The target is a DUF7848 domain-containing protein from Streptomyces termitum.

Target sequence: MRASGTWAYGVVLRRIQSDPGTAPAVGARCLDAMCGWVAAPGADADLVGDECLAHTELNPSHRRFAREYSDVALVTCLEPT

Starting nanobody, numbered sequentially along the chain: QVQLQESGGGLVQAGGSLRLSCTVSGRISSRDVMGWFRQAAGKGREFVAAMHWGRTQAYHTDSVKGRFTISKDSAKNTMYLQMNSLKPEDTAVYYCAHLTRGRHFVRPERYDNWGQGTQVTVSS

In silico complex, binder last:
């Protein structure tokens, strides 16, 4: 769920939000040198997090991950009515 | 409740291959984890491989990476473990297991449901 931002310019209001017709992409990679482990991208950050936890349990010294998030944003016009 | 049935175990010579199947009855959501564990005589259950049902990437323990491949057929509600280049140390009872939500899915004590196991014996 995404709260909208609203911009007021004269009689036309616009907002930006995550596009409801798409899913975000969430990824992670292990930062331990020479490891090279990368989680497959997916829309569910909790599942990607579970994979990071498994990686650390199988490799106890691998505790730092770079995480990435991307989505598609949609700007819509709000009618002043 | 999920019920699990393994099949495909047997006796094989070192270097050979087996494919294990785990048929699932009951509902599995995309967030659930399906895993393979094994138990050698006198040892605890050891993590082999797992995957989230809604994803295609699998996790394998290091000792089987490159030799074992977990996969699924969602239409048949079946998970597989393809075991190639088998070694005598792979001898164990293999279990499939199901976990609702996947936190700590390498830990056998976290799994909700277990199959009865299938014996894999690798002779030298």
């Amino acid at each position: 769920m995404r709260a909208s931002g609203t911009w007021a310019y004269g009689v036309v209001l616009r907002r930006i939000q995550s596009d409801p017709g798409t899913a975000p992409a969430v990824g992670a990679r292990c930062l331990d040198a020479m490891c090279g482990w990368v989680a497959a991208p997916g829309a569910d950050a909790d599942l990607v997090g579970d994979e990071c936890l498994a990686h650390t349990e199988l490799n106890p010294s691998h505790r730092r991950f770079a995480r990435e998030y991307s989505d598609v944003a949609l700007v819509t016009c709000l009618e002043p009515t | 409740q999920v019920q699990l049935q393994e099949s495909g175990g047997g006796l094989v010579q070192a270097g050979g291959s087996l494919r294990l199947s785990c048929t699932v009855s009951g509902r599995i959501s995309s967030r659930d984890v399906m895993g393979w564990f094994r138990q050698a005589a006198g040892k605890g259950r050891e993590f082999v491989a797992a995957m989230h049902w809604g994803r295609t990437q699998a996790y394998h323990t290091d000792s089987v990476k490159g030799r074992f491949t977990i996969s699924k057929d969602s239409a048949k509600n079946t998970m597989y473990l393809q075991m190639n280049s088998l070694k005598p140390e792979d001898t164990a009872v293999y279990y499939c297991a199901h976990l609702t939500r996947g936190r700590h899915f390498v830990r056998p004590e976290r799994y909700d449901n277990w199959g009865q196991g299938t014996q894999v014996t690798v002779s030298s």

All structures and changes in binding described here are computational predictions, with none measured at the bench.

The first mutant combines R31K in the binder's CDR1 with F105D and V106I in CDR3, and is predicted to bind worse than the parent sequence, meaning the best design so far. In the parent, Arg31 forms salt bridges with target Asp44 and Asp46, Phe105 lies against target Asp50, Glu51 and Ala54, and Val106 meets target Ala54, Glu57 and Leu58. The mutant cannot be placed reliably. Asp105 plausibly suffers from facing an acidic helix, though any of the substitutions could contribute.

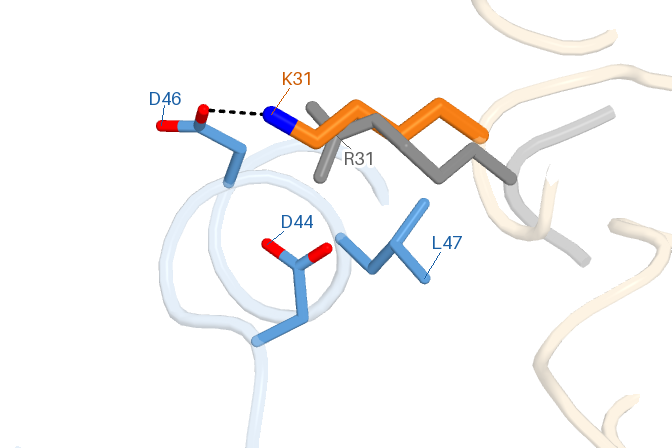
R31K beside target Asp44, Asp46 and Leu47, with the old side chain gray, the new one orange and target residues blue. Dashes in these pictures mark polar contacts in a single prediction; the text counts only contacts that most of the models share.

S30T, in CDR1, is predicted to be tolerated, with little change in binding. Serine and threonine both merely graze target Leu47, so the added methyl group appears to have little to engage. The parent keeps Ser30.

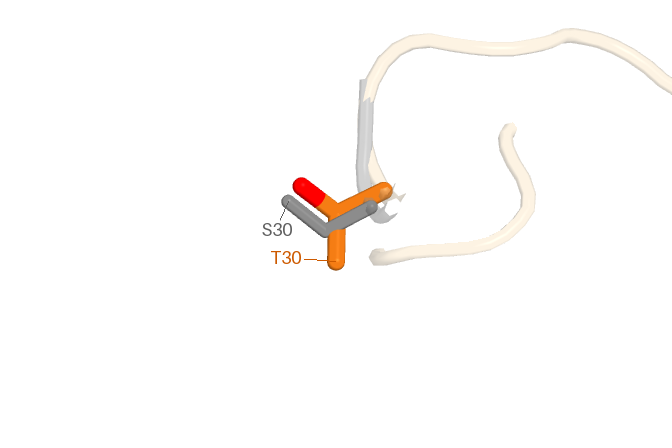
S30T, with no target residue near enough to be drawn.

Pairing R31K with H52Y in CDR2 is predicted to diminish binding. The binder's His52 rests against target Leu47 and Glu51 and hydrogen-bonds to the latter, while Arg31 bridges target Asp44 and Asp46. Lysine keeps the charge but lacks arginine's broad hydrogen-bonding head, and tyrosine needs more room than histidine. Either could matter, but the mutant has no dependable modelled arrangement to distinguish them.

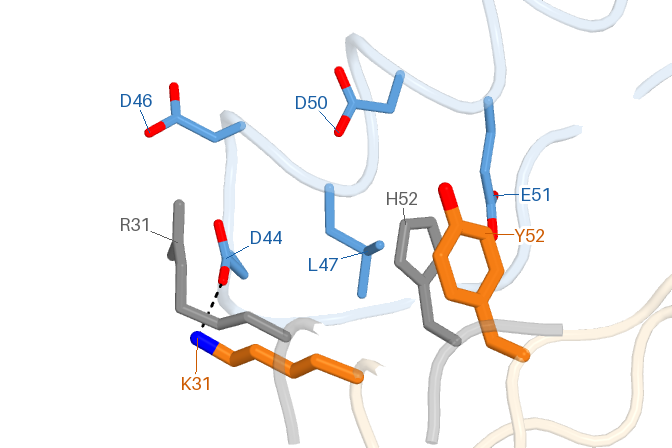
H52Y and R31K with target Asp44, Asp46, Leu47, Asp50 and Glu51.

F105M alone underperforms in silico. The binder's phenyl ring covers the helix surface at target Asp50, Glu51 and Ala54, whereas with methionine the complex becomes uncertain. Both side chains are hydrophobic, which suggests that a flat, rigid shape is useful here.

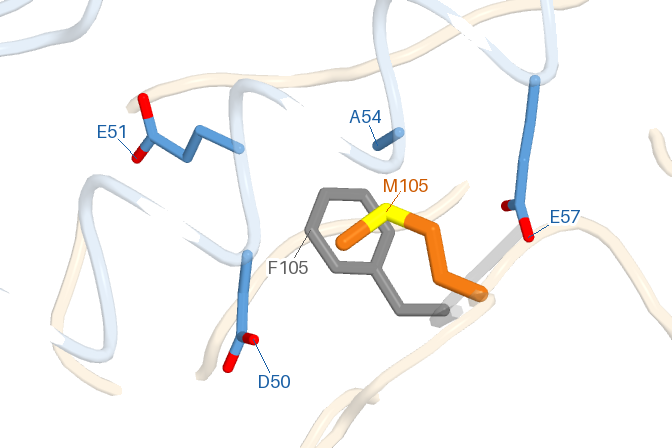
F105M with target Asp50, Glu51, Ala54 and Glu57.

The CDR3 substitution G102K is computed to be unfavorable. The binder's Gly102 only skims target Asp50, and although lysine might seem a natural partner for that acid, no convincing complex emerges. The loop may need glycine's small size or backbone freedom more than another positive charge.

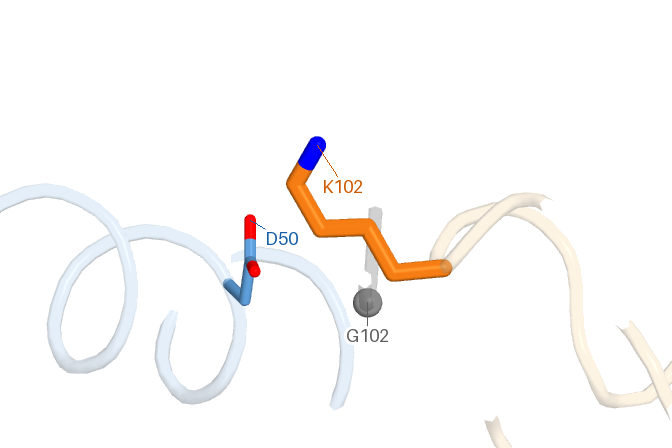
G102K near target Asp50.

V33A, in CDR1, is predicted to boost binding greatly, and this mutant becomes the parent sequence. Neither valine nor alanine touches the target consistently, so the effect seems indirect. The binder's His52 and Arg103 gain contact with target Asp50, while Arg55, Arg103 and His104 give up close packing with target Ala40, Leu53 and Glu57, respectively. A smaller side chain may let the neighboring loops settle differently, though these shifts do not obviously account for so large a gain.

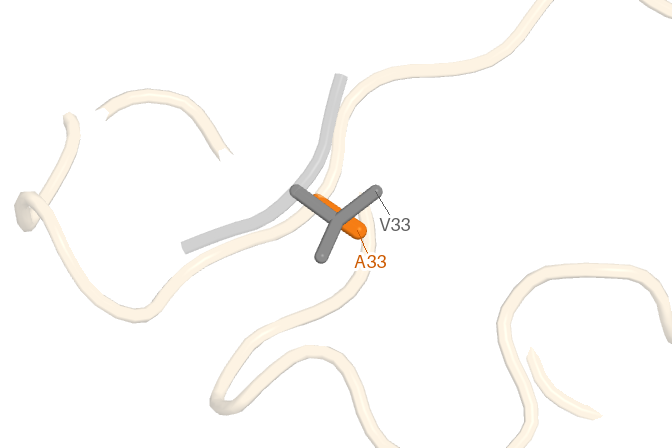
V33A, with no target residue within drawing range.

With Ala33 in place, H52V is predicted to be damaging and is not kept. The binder's histidine touches target Leu47, Asp50 and Glu51 and hydrogen-bonds to Glu51. Valine retains only the Leu47 contact, so it is probably too short to span this part of the helix.

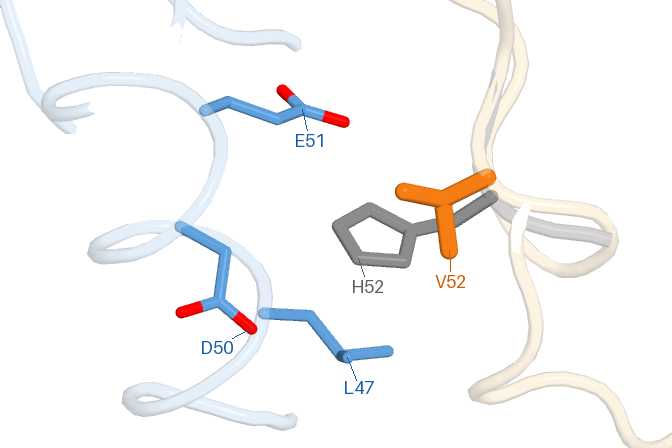
H52V with target Leu47, Asp50 and Glu51.

A mutant carrying S30R, F105M and the CDR3 substitution P108A is predicted to bind worse. Arg30 brushes target Asp44 as well as Leu47 but forms no salt bridge. Met105 keeps the ring's contact with target Ala54 and loses that with Glu51, while position 108 has no lasting contact in either form. The binder's Arg55 gains contacts with target Ala40 and the Pro41 backbone, and its Tyr59 with Ala54, but these apparently do not compensate.

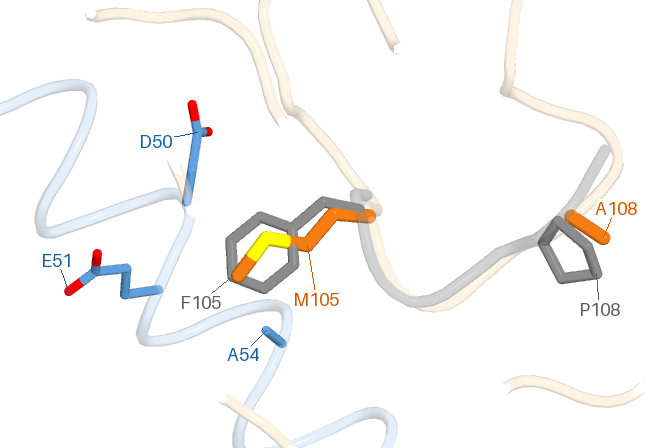
F105M and P108A with target Asp50, Glu51 and Ala54.

Combining S30R and F105M with H52L is predicted to be advantageous, and all three enter the parent sequence. Leu52 gives up histidine's hydrogen bond and its contact with target Asp50 but, unlike valine, reaches both Leu47 and Glu51. Met105 touches target Glu51 and Ala54, and Arg30 only grazes Leu47. Elsewhere in the binder, Tyr59 gains target Ala54 and Arg103 eases away from Asp50. Comparison with the preceding mutant hints that leucine's nonpolar reach helps, although that mutant also differs at position 108.

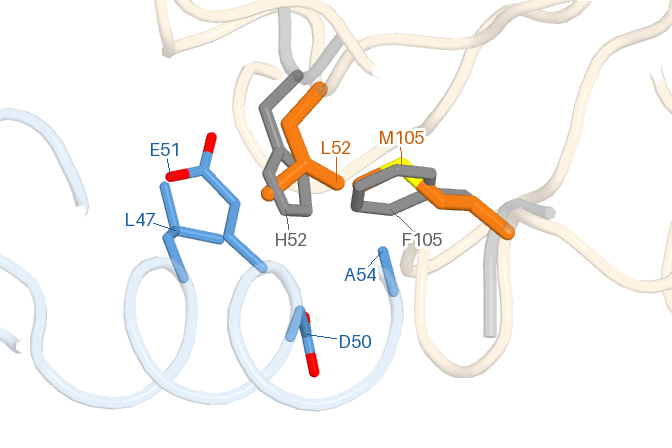
H52L and F105M with target Leu47, Asp50, Glu51 and Ala54.

R31N together with the CDR2 substitutions R55L and Y59R is predicted to be severely damaging. In the parent, Arg31 pairs with target Asp44 and Asp46, and Arg55 pairs with target Glu51 while hydrogen-bonding to the Ala40 backbone. Tyr59 lies against target Trp37, Glu51 and Ala54 and hydrogen-bonds to Glu51. The mutant finds no credible placement. Removing both salt-bridging arginines and an aromatic ring is a likely cause, but their shares cannot be separated.

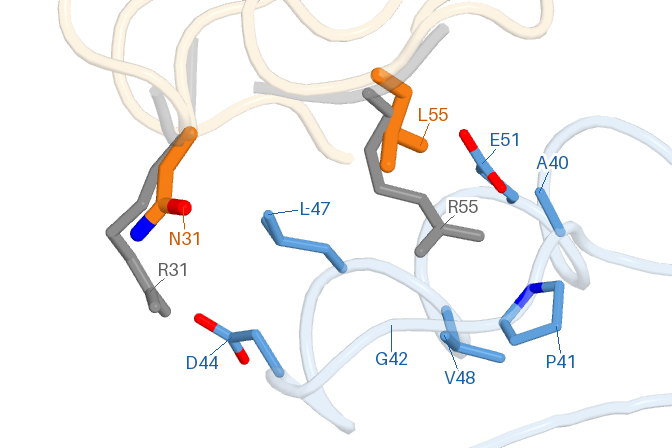
R55L and R31N, laid onto the parent's pose, with target Ala40, Asp44, Leu47 and Glu51 among the residues drawn.

The mutant with L52R and the CDR3 substitutions R101D and V106N underperforms by a wide margin in silico, and its position on the target is unresolved. The binder's Arg101 forms a salt bridge with target Asp50, which aspartate would be expected to repel. The other substitutions put polar groups where Leu52 meets target Leu47 and Glu51, and where Val106 meets Ala54, Glu57 and Leu58. Both charge and hydrophobic fit may suffer.

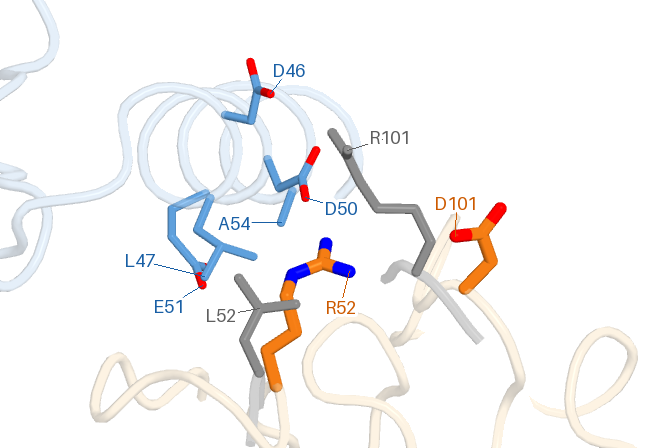
L52R and R101D with target Asp46, Leu47, Asp50, Glu51 and Ala54.

S29D, in CDR1, leaves predicted binding essentially unchanged and is not adopted. Neither side chain makes sustained contact, which may be why a negative charge is accepted here despite the acidic target. A salt bridge appears between binder Arg103 and target Asp50 without evident benefit.

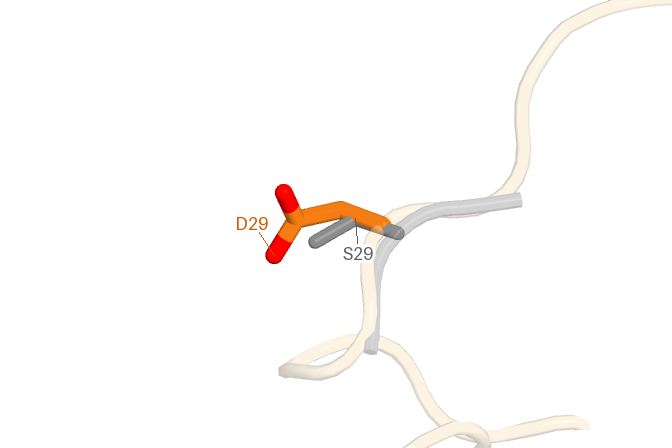
S29D, with no target residue close enough to show.

Y59W on its own is predicted to diminish binding sharply. The binder's tyrosine fits against target Trp37, Glu51 and Ala54 and hydrogen-bonds to Glu51, while tryptophan yields no trustworthy complex. The larger ring probably crowds this site and cannot reproduce the hydroxyl's geometry, so aromatic character alone seems insufficient.

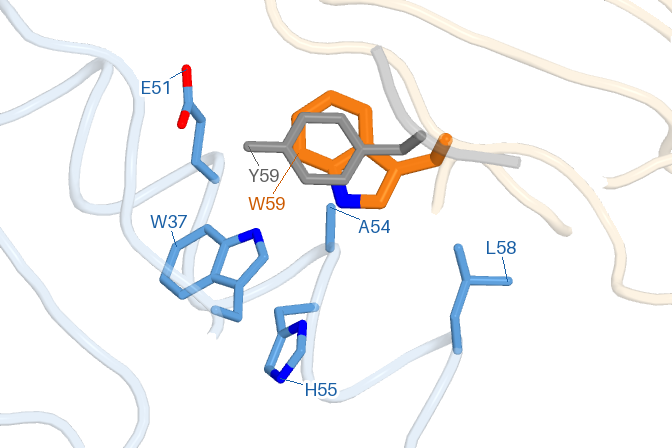
Y59W with target Trp37, Glu51, Ala54, His55 and Leu58.

Made alone, P108A is computed to be neutral, and the parent keeps its proline. Neither residue engages the target steadily, and a new contact between binder Arg101 and target Asp46 makes little difference. CDR3 apparently does not depend on proline's rigidity here.

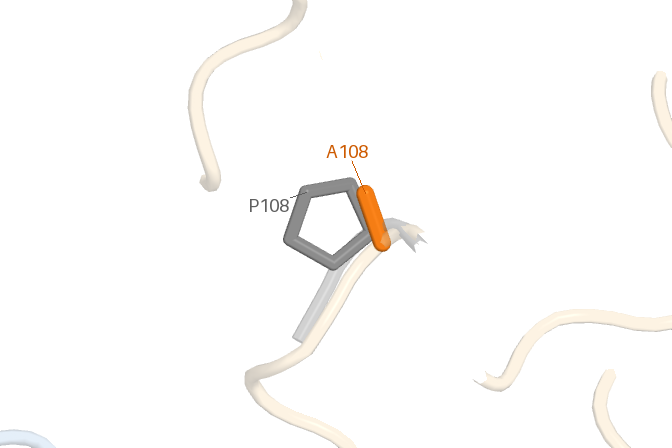
P108A, with no target residue near enough to appear.

A58G in CDR2, combined with the reversion M105F, outperforms the parent in silico, and both substitutions are carried forward. Phe105 keeps methionine's contacts with target Glu51 and Ala54 and extends to Asp50, while binder Tyr59 loses its contact with Ala54. Position 58 makes no regular contact as alanine or glycine. The ring's broader coverage agrees with the earlier result for F105M alone, though backbone freedom from Gly58 may also contribute.

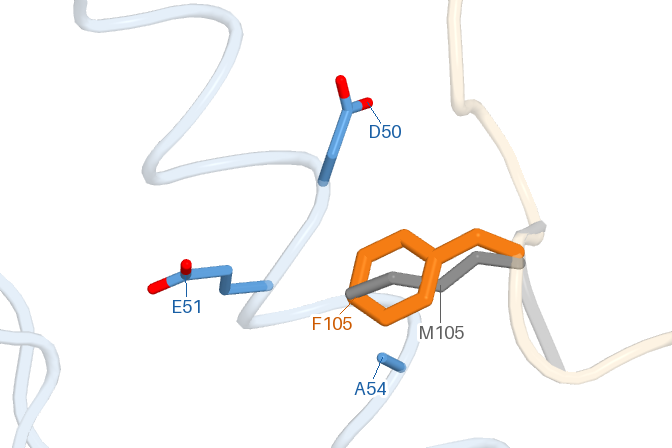
M105F with target Asp50, Glu51 and Ala54.

L52V with F105V is predicted to bind much worse, leaving no well-defined complex. In the parent, Leu52 covers target Leu47 and Glu51, and Phe105 covers target Asp50, Glu51 and Ala54. Shortening both to valine probably leaves the middle of the interface underfilled, consistent with the limited reach seen in H52V.

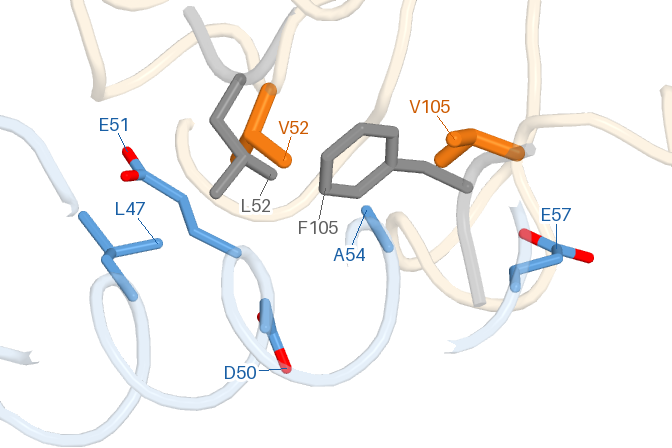
F105V and L52V with target Leu47, Asp50, Glu51, Ala54 and Glu57.

The CDR3 pair R103I and H104N is computed to be strongly unfavorable. Arg103 lightly touches target Asp50 and Leu53, whereas isoleucine grazes Glu57. His104 lies against target Leu53 and Glu57 and hydrogen-bonds to Glu57, whereas asparagine makes only a backbone hydrogen bond with that residue. Binder Arg30 and Arg31 gain contacts, including a salt bridge from Arg31 to target Asp50. However, binder Phe47 and Leu52 lose target Leu58 and Leu47, respectively, and Gln57 loses its hydrogen bond to the Val38 backbone. The nanobody appears to shift at the expense of its hydrophobic contacts.

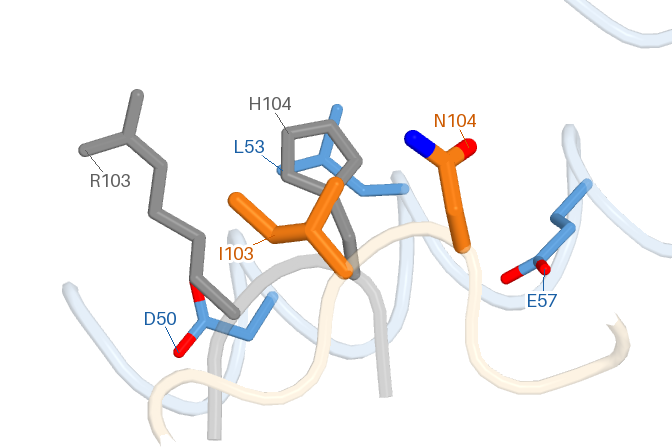
H104N and R103I with target Asp50, Leu53 and Glu57.

The best design overall carries S30R, V33A, H52L and A58G, with Phe105 restored. It is predicted to bind far better than the starting nanobody, and its modelled interface is moderately confident.

Final sequence: QVQLQESGGGLVQAGGSLRLSCTVSGRISRRDAMGWFRQAAGKGREFVAAMLWGRTQGYHTDSVKGRFTISKDSAKNTMYLQMNSLKPEDTAVYYCAHLTRGRHFVRPERYDNWGQGTQVTVSS

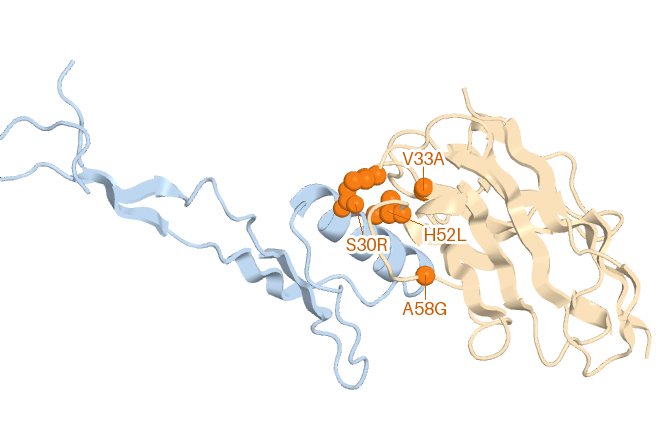
The final complex, with the target pale blue, the binder pale orange and side chains that differ from the start as orange spheres.

The predictions favor a binder that covers the nonpolar patches of the target's acidic helix, from Asp46 to Leu58, and places complementary polar groups around them. On the binder, this means leucine at 52 over target Leu47 and Glu51, a flat phenyl ring at 105 over Ala54, and Val106 and framework Phe47 against Leu58. Tyrosine at 59 lies against target Trp37 and supplies a hydroxyl for Glu51.

Binder Arg31, Arg55 and Arg107 supply charge for target Asp44 and Asp46, Glu51, and Glu57, respectively. Binder His104 also hydrogen-bonds to target Glu57, and Gln57 holds the target's loop backbone at Val38 and Ala40. These assignments rest on modelled contacts and, in some cases, combined substitutions. The clearest single gain comes from a small alanine at binder position 33, outside the direct contacts.

The predictions disfavor valine at binder position 52, methionine at 105, tryptophan at 59 and lysine at 102. Less directly, they argue against removing the salt-bridging arginines or facing the helix with acidic side chains. Peripheral binder positions 29, 30 and 108 accept the single substitutions tried, with no clear predicted gain.